# Nanobody design against a ribonuclease P protein

The target is the ribonuclease P protein component from Bacteroidia: MEKTLPTFDIQNRRFTLKKEERLRSKIIINKLFSEGESFLSYPLKIVYLNTKLPVKNKVQVGFSVSKKSFKNAVKRNLLKRRMKEAYRLNKHTLLETGADTQWAIFIIFIGKEILDYKSIEQSMKKALLRCTKITLTEK

The starting nanobody, numbered sequentially along its chain: QVQLVESGGGLVQPGGRLRLSCAASGFTGIPNSMQWYRQSPGTERELVAAIDFRLGTIDYGDSVKGRFTISRDNAKTTVYLEMNSLKPEDTATYYCSAIYGPNDYWGRGTQVTVSS

Here is the predicted structure of the unmutated complex.
Amino acid sequence: MEKTLPTFDIQNRRFTLKKEERLRSKIIINKLFSEGESFLSYPLKIVYLNTKLPVKNKVQVGFSVSKKSFKNAVKRNLLKRRMKEAYRLNKHTLLETGADTQWAIFIIFIGKEILDYKSIEQSMKKALLRCTKITLTEK
Amino acid sequence: QVQLVESGGGLVQPGGRLRLSCAASGFTGIPNSMQWYRQSPGTERELVAAIDFRLGTIDYGDSVKGRFTISRDNAKTTVYLEMNSLKPEDTATYYCSAIYGPNDYWGRGTQVTVSS
């Protein structure tokens, strides 16, 4: 007999970043960095473009950390992991806008120091709020 | 053609003050944001201050909070950096930057030297 624990709201708040949500097409990435728009939510830089995606998802997202700022791959991977987690936990408002548009987004850490998860999440929340406003007003 | 022109740099003593200006021209419309960065020889370029023209939000680098103030001229796309309580560590080339579309634009820089 399966038992349901009272803490299942923690499980309901967990979201994975699935393969179809990841921006990996070199063609779309090149288009994004030639035709897209960008804004700063320091230490994050967000580049975005309204474009058709090879999947039905509304958004595909990529993440990077500047090698110029962090030559140590372990540090870059730590920051990238924190960025991905902050996105996973806060992406819902962006994905639930109801607009019939698709978006390529690249989120770049351009800071010079290791930041804890909470600091990265605060900047990510500001960035995603702005992305949500952009997706609601762009047609 | 987009141009960013910095001015107001110079030599000052520790504890002194300077005001930098960055005049932007050649944009079709208002940039998304404008920023001040700085770079000393042998170091990475770092953010000093940023202002977002659409949201009106302002961010500062930790080392300059409370000492530096970014502002803008509403009649033009000009931003200012008011620098107070200057320290030798503030010695750097200061660059104006703007975000417009997917692109970053940069000025030539202005030298600030803080020395006794």
């Amino acid at each position: 007999m399966e038992k349901t624990l009272p803490t299942f709201d923690i499980q309901n708040r967990r979201f994975t970043l699935k393969k179809e949500e990841r921006l990996r097409s070199k063609i779309i990435i090149n288009k994004l960095f030639s035709e897209g728009e960008s804004f700063l939510s320091y230490p994050l830089k967000i580049v975005y473009l309204n474009t058709k995606l090879p999947v039905k998802n509304k958004v595909q997202v990529g993440f990077s950390v500047s090698k110029k700022s962090f030559k140590n791959a372990v540090k870059r991977n730590l920051l990238k992991r924190r960025m991905k987690e902050a996105y996973r936990l806060n992406k819902h408002t962006l994905l639930e806008t109801g607009a019939d548009t698709q978006w390529a987004i690249f989120i770049i850490f351009i800071g010079k120091e290791i930041l804890d998860y909470k600091s990265i999440e605060q900047s990510m929340k500001k960035a995603l709020l702005r992305c949500t406003k952009i997706t609601l007003t762009e047609k | 053609q987009v141009q960013l022109v910095e001015s107001g740099g110079g030599l000052v003593q520790p504890g002194g003050r300077l005001r930098l200006s960055c005049a932007a021209s050649g944009f079709t419309g208002i940039p998304n944001s404008m920023q001040w960065y700085r770079q000393s020889p042998g170091t990475e370029r770092e953010l000093v201050a940023a202002i977002d023209f659409r949201l009106g939000t302002i961010d500062y680098g930790d080392s300059v909070k409370g000492r530096f103030t970014i502002s803008r001229d509403n009649a033009k796309t000009t931003v200012y950096l008011e620098m107070n309580s200057l320290k030798p560590e503030d010695t750097a080339t200061y660059y104006c930057s703007a975000i417009y579309g997917p692109n970053d634009y940069w000025g030539r820089g202005t030298q600030v030297t803080v020395s006794s």

Every structure and binding change here is a computational prediction, unconfirmed by measurement.

## 1. Positions 32 and 101

We begin with two replacements in the binder, N to Q at position 32 in CDR1 and G to H at position 101 in CDR3. Predicted affinity falls. Neither design can be placed reliably on the target, so contacts offer no explanation, and the start remains the current lead.

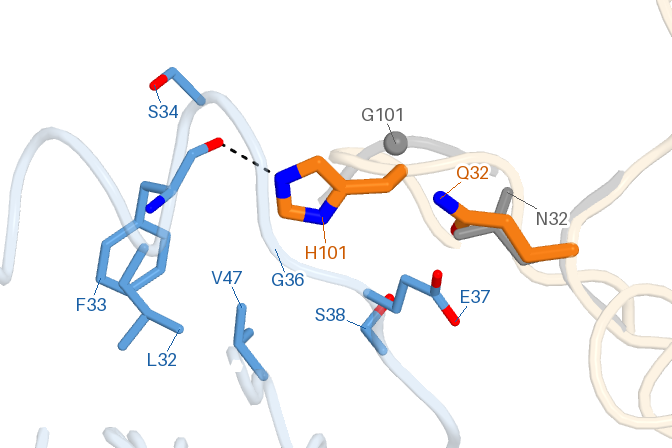
Positions 32 (N to Q) and 101 (G to H) near target F33, E37 and S38, with the old binder overlaid on the new pose, old side chains gray, new ones orange and target residues blue. In every panel, a dashed line is a polar contact in that particular model; the text goes by what most predictions agree on, which may be fewer bonds.

## 2. Positions 55, 102 and 104

Next come L to S at position 55 in CDR2, with P to R at position 102 and D to K at position 104 in CDR3. Predicted binding is reduced. Placement is still uncertain, so we cannot say why.

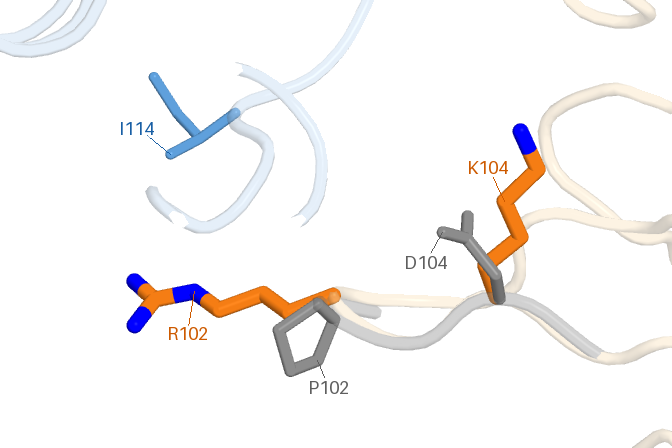
Positions 102 (P to R) and 104 (D to K), overlaid near target I114.

## 3. Positions 99, 101 and 102

Within CDR3, we try I to W at position 99, G to N at position 101 and P to S at position 102. The modelled interaction gets weaker. Again we have no dependable interface to read.

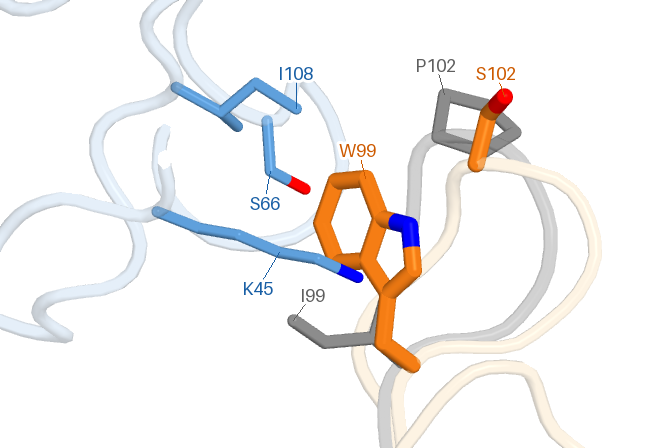
Positions 99 (I to W) and 102 (P to S), overlaid near target K45, S66 and I108.

## 4. Positions 55 and 101

This candidate carries L to M at position 55 and G to R at position 101. Predicted affinity rises sharply, making it the current lead.

A well-defined complex now appears. The binder's M55 rests against R130 on a target helix. Its R101 forms a salt bridge with target E37 and hydrogen-bonds to the backbone of E35, while its own backbone pairs with S38 in a target strand. A long, positive side chain plausibly suits this acidic patch, although both replacements may contribute.

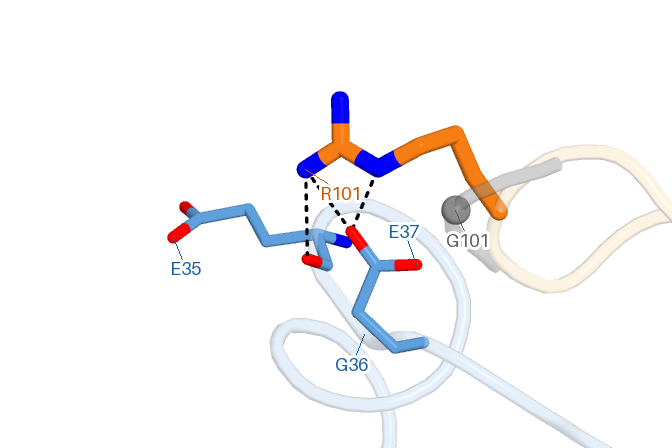
Position 101 (G to R) beside target E35, G36 and E37.

## 5. Positions 101 and 102

Now take R to Y at position 101 and P to K at position 102. We expect a much weaker binder, and the complex loses its definition. Tyrosine cannot reproduce the salt bridge to target E37, and lysine may fit poorly where proline lay against target F33 and G36.

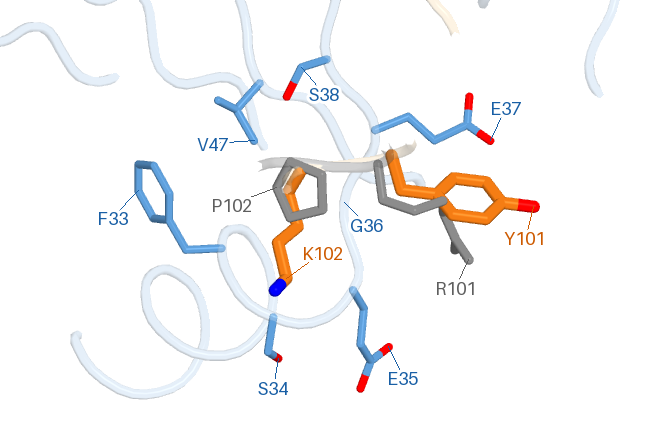
Positions 101 (R to Y) and 102 (P to K) near target F33, E35 and E37.

## 6. Positions 101 and 103

With R to I at position 101 and N to G at position 103, predicted binding is greatly reduced. No clear docking survives. The binder's N103 only grazes target K45 in the current lead, so suspicion falls on exchanging the well-connected arginine for a branched hydrophobe.

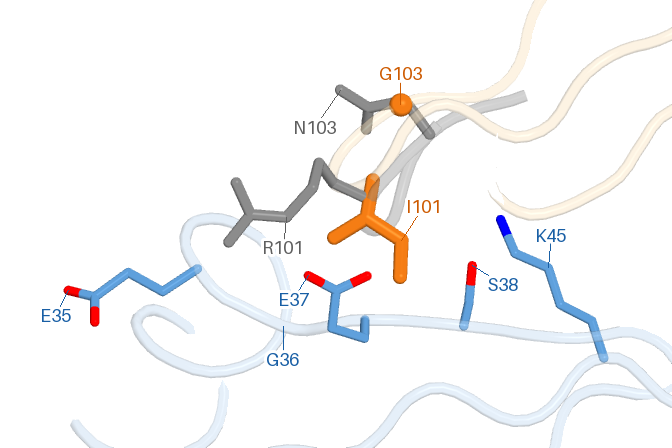
Positions 101 (R to I) and 103 (N to G) on the earlier pose, near target E37, S38 and K45.

## 7. Positions 55 and 103

Here we make M to D at position 55 and N to Q at position 103. Predicted affinity falls.

The binder's D55 gains a salt bridge to target R130, and Q103 brushes target F33 and K45. However, binder I99 loses contact with target S38, and R101 loses its backbone pairing there. The new charge pair apparently cannot offset a loosened CDR3.

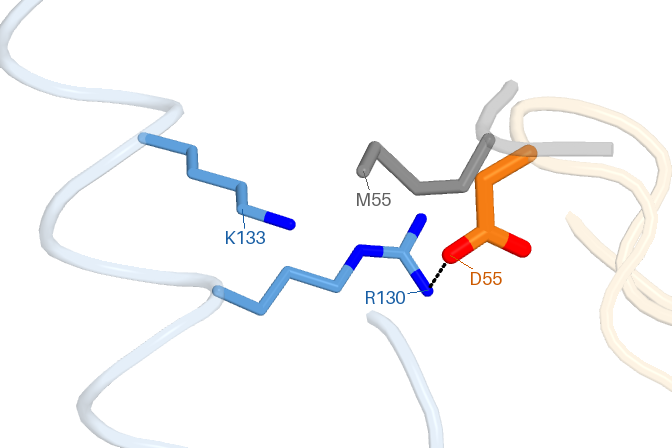
Position 55 (M to D) beside target R130 and K133.

## 8. Positions 54 and 104

The replacements are R to E at position 54 in CDR2 and D to P at position 104. The modelled interaction gets far weaker, with no trustworthy placement. Both original residues form salt bridges, binder R54 with target E37 and binder D104 with target K45. Reversing one charge and removing the other probably undoes that complementarity.

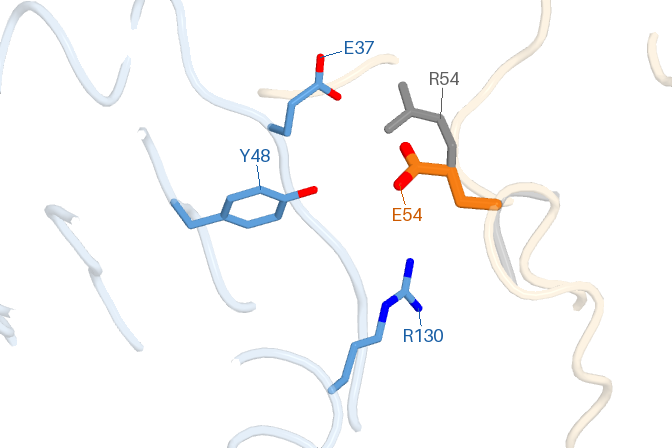
Position 54 (R to E) on the earlier pose, near target E37, Y48 and R130.

## 9. Positions 52, 101 and 102

We combine D to N at position 52 in CDR2, R to L at position 101 and P to L at position 102. Predicted affinity drops steeply, and the docking becomes uncertain. The binder gives up the charges that pair with target R130 and E37, while adding bulk near F33. Any of these could matter.

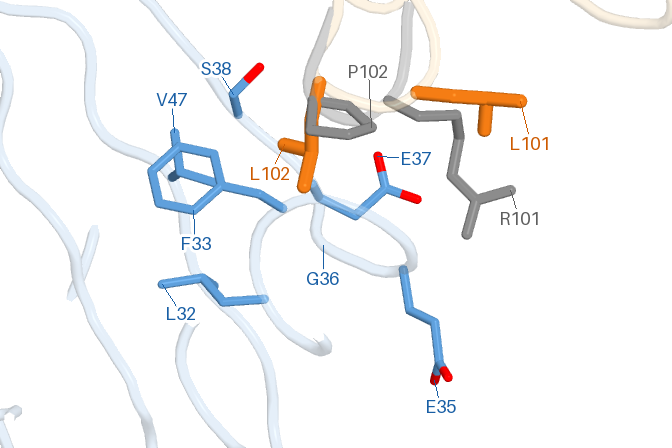
Positions 101 (R to L) and 102 (P to L) on the earlier pose, near target F33, E35 and E37.

## 10. Positions 52 and 102

Consider D to F at position 52 with P to L at position 102. This candidate is expected to be a far weaker binder. Even with R101 retained, it finds no convincing placement. Losing the salt bridge to target R130, crowding the site around target G36, or both could be responsible.

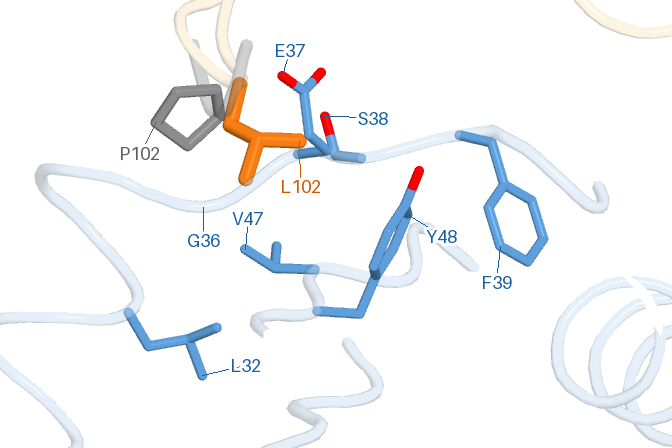
Position 102 (P to L) on the earlier pose, near target L32, G36 and V47.

## 11. Positions 32, 54 and 101

We try N to R at position 32, R to K at position 54 and R to G at position 101. Predicted binding is essentially unchanged, so the current lead stays.

Binder residue 32 trades hydrogen bonds with target E37 and S38 for contact with F39 and a hydrogen bond to Y48. Residue 54 switches its salt bridge from target E37 to E138, and binder M55 reaches target I134. The binder's G101 loses the arginine's side-chain contacts but keeps the backbone bonds to S38. Gains and losses seem to balance.

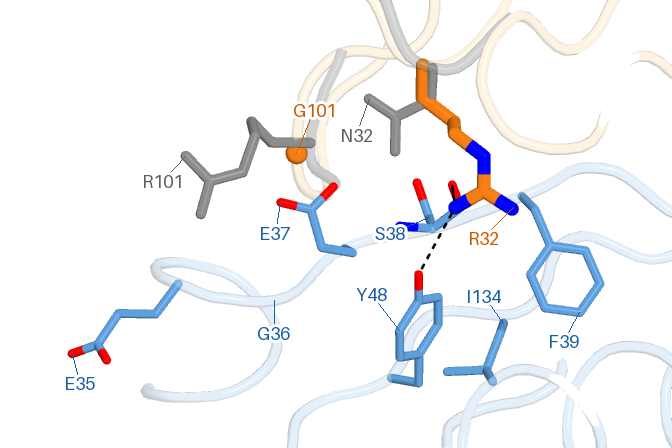
Positions 32 (N to R) and 101 (R to G) near target E37, S38, F39 and Y48.

## 12. Positions 52 and 101

For D to Y at position 52 and R to I at position 101, predicted binding is strongly reduced. The complex is again poorly defined. Bulky, uncharged residues replace the salt-bridge partners of target R130 and E37, and we cannot separate their effects.

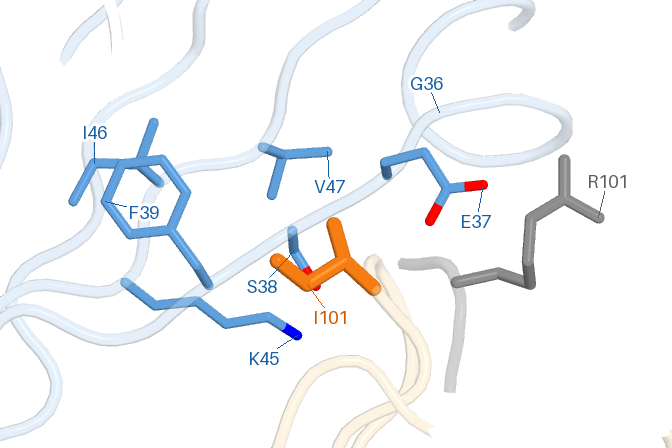
Position 101 (R to I) on the earlier pose, near target G36, E37 and S38.

## 13. Positions 54, 56 and 102

This candidate has R to K at position 54, G to D at position 56 in CDR2 and P to A at position 102. The modelled interaction gets stronger, and it becomes the current lead.

The binder's K54 preserves the salt bridge to target E37, and residue 56 has no persistent target contact before or after. Binder A102 lets go of target G36 but keeps proline's contact with F33 and its backbone hydrogen bond to K45. A small residue seems sufficient there, but these contacts do not explain the gain.

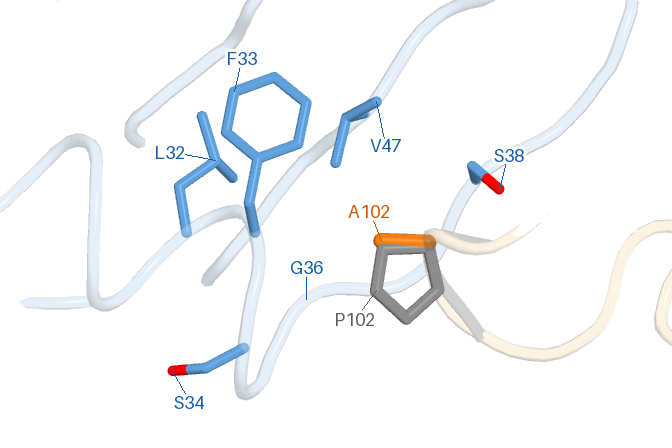
Position 102 (P to A) near target F33, G36 and V47.

## 14. Positions 55 and 101

We now test M to L at position 55 and R to G at position 101, both returns to starting residues. Predicted affinity falls.

Leucine lies against target R130 as methionine does. Glycine keeps the backbone bonds to target S38 but loses the E37 salt bridge, a plausible cost. The binder's framework residue E44 also parts from target K112.

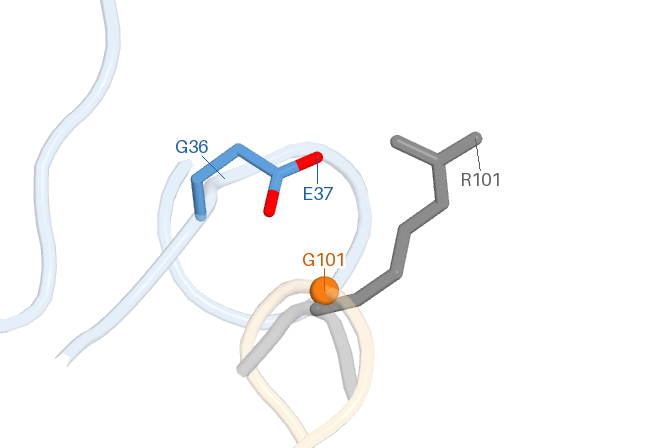
Position 101 (R to G) beside target G36 and E37.

## 15. Positions 35, 102 and 104

Take Q to I at position 35 in CDR1, A to D at position 102 and D to F at position 104. We expect a much weaker binder, with no reliable docking. The replacements alter the contact with target L40, put a charge beside hydrophobic F33 and remove the salt bridge to K45. Each is a possible cause.

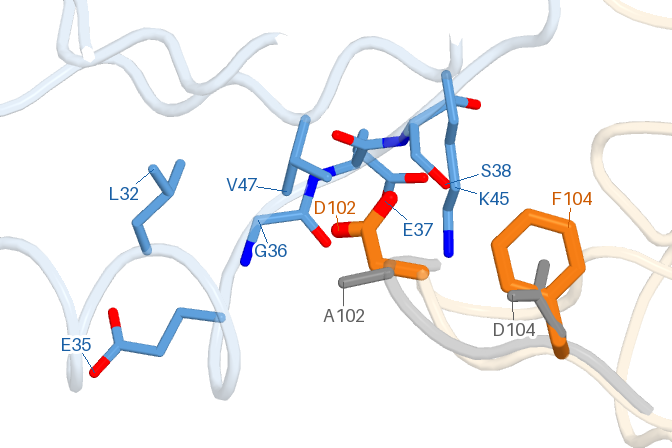
Positions 102 (A to D) and 104 (D to F) on the earlier pose, near target E37, K45 and V47.

## 16. Positions 32 and 55

Here we pair N to R at position 32 with M to L at position 55. Predicted binding is improved, and this becomes the current lead.

The binder's R32 replaces asparagine's hydrogen bonds to target E37 and S38 with a salt bridge to E37 and a hydrogen bond to Y48. Binder L55 extends beyond target R130 to K133 and I134, and its backbone hydrogen-bonds to K133. Elsewhere, binder K54 adds a salt bridge to target E138, while binder T57 and D59 engage R130. Binder D52 and R101 lose their salt bridges. The broader CDR2 contact may outweigh those losses, though neither replacement can take sole credit.

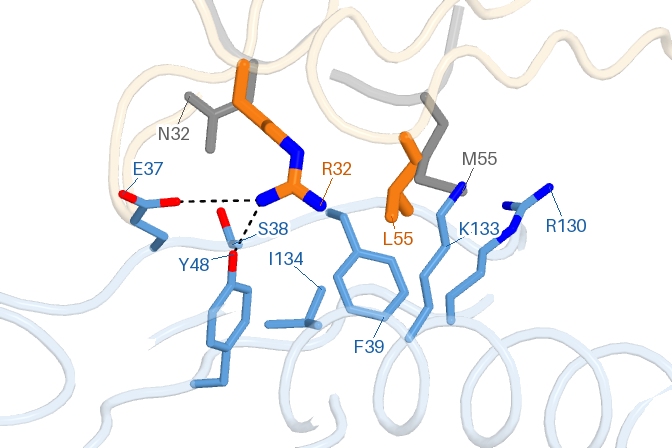
Positions 32 (N to R) and 55 (M to L) near target E37, Y48, R130, K133 and I134.

## What the predictions favor

Candidate 16 is the best design overall, with far stronger predicted binding than the start and a confidently modelled interface. It carries forward R32, K54, D56, R101 and A102, with position 55 back at leucine.

Its sequence is: QVQLVESGGGLVQPGGRLRLSCAASGFTGIPRSMQWYRQSPGTERELVAAIDFKLDTIDYGDSVKGRFTISRDNAKTTVYLEMNSLKPEDTATYYCSAIYRANDYWGRGTQVTVSS

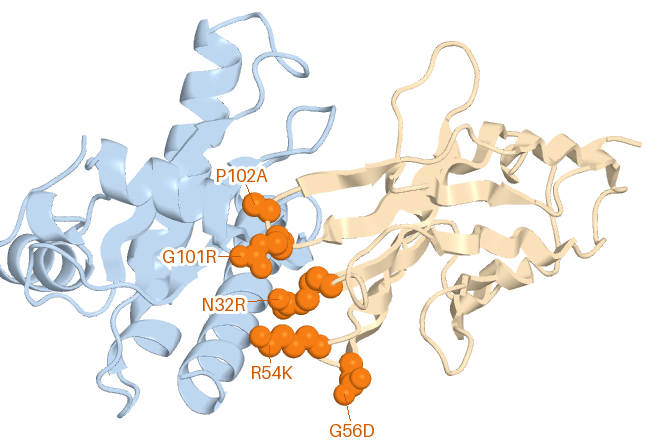
The whole final complex, with the target pale blue, the binder pale orange and side chains that differ from the start as orange spheres.

The predictions favor positive binder side chains at positions 32, 54 and 101, facing the target's E35, E37 and E138. They favor acids at binder positions 59 and 104, facing target K126, R130 and K45. CDR3 should keep its backbone pairing with target S38 and a small, nonpolar residue at 102 against F33.

Leucine or methionine suits binder position 55, along the target helix bearing R130 and I134. In the final model, binder Q35 and I99 cover target L40, while framework residues Y37 and L47 meet target Y42.

The replacements to avoid, with the caution that all were tested in combination, are bulky hydrophobes at binder position 101, large or charged residues at 102, acids at 54 or 55, and loss of the aspartate at 52 or 104.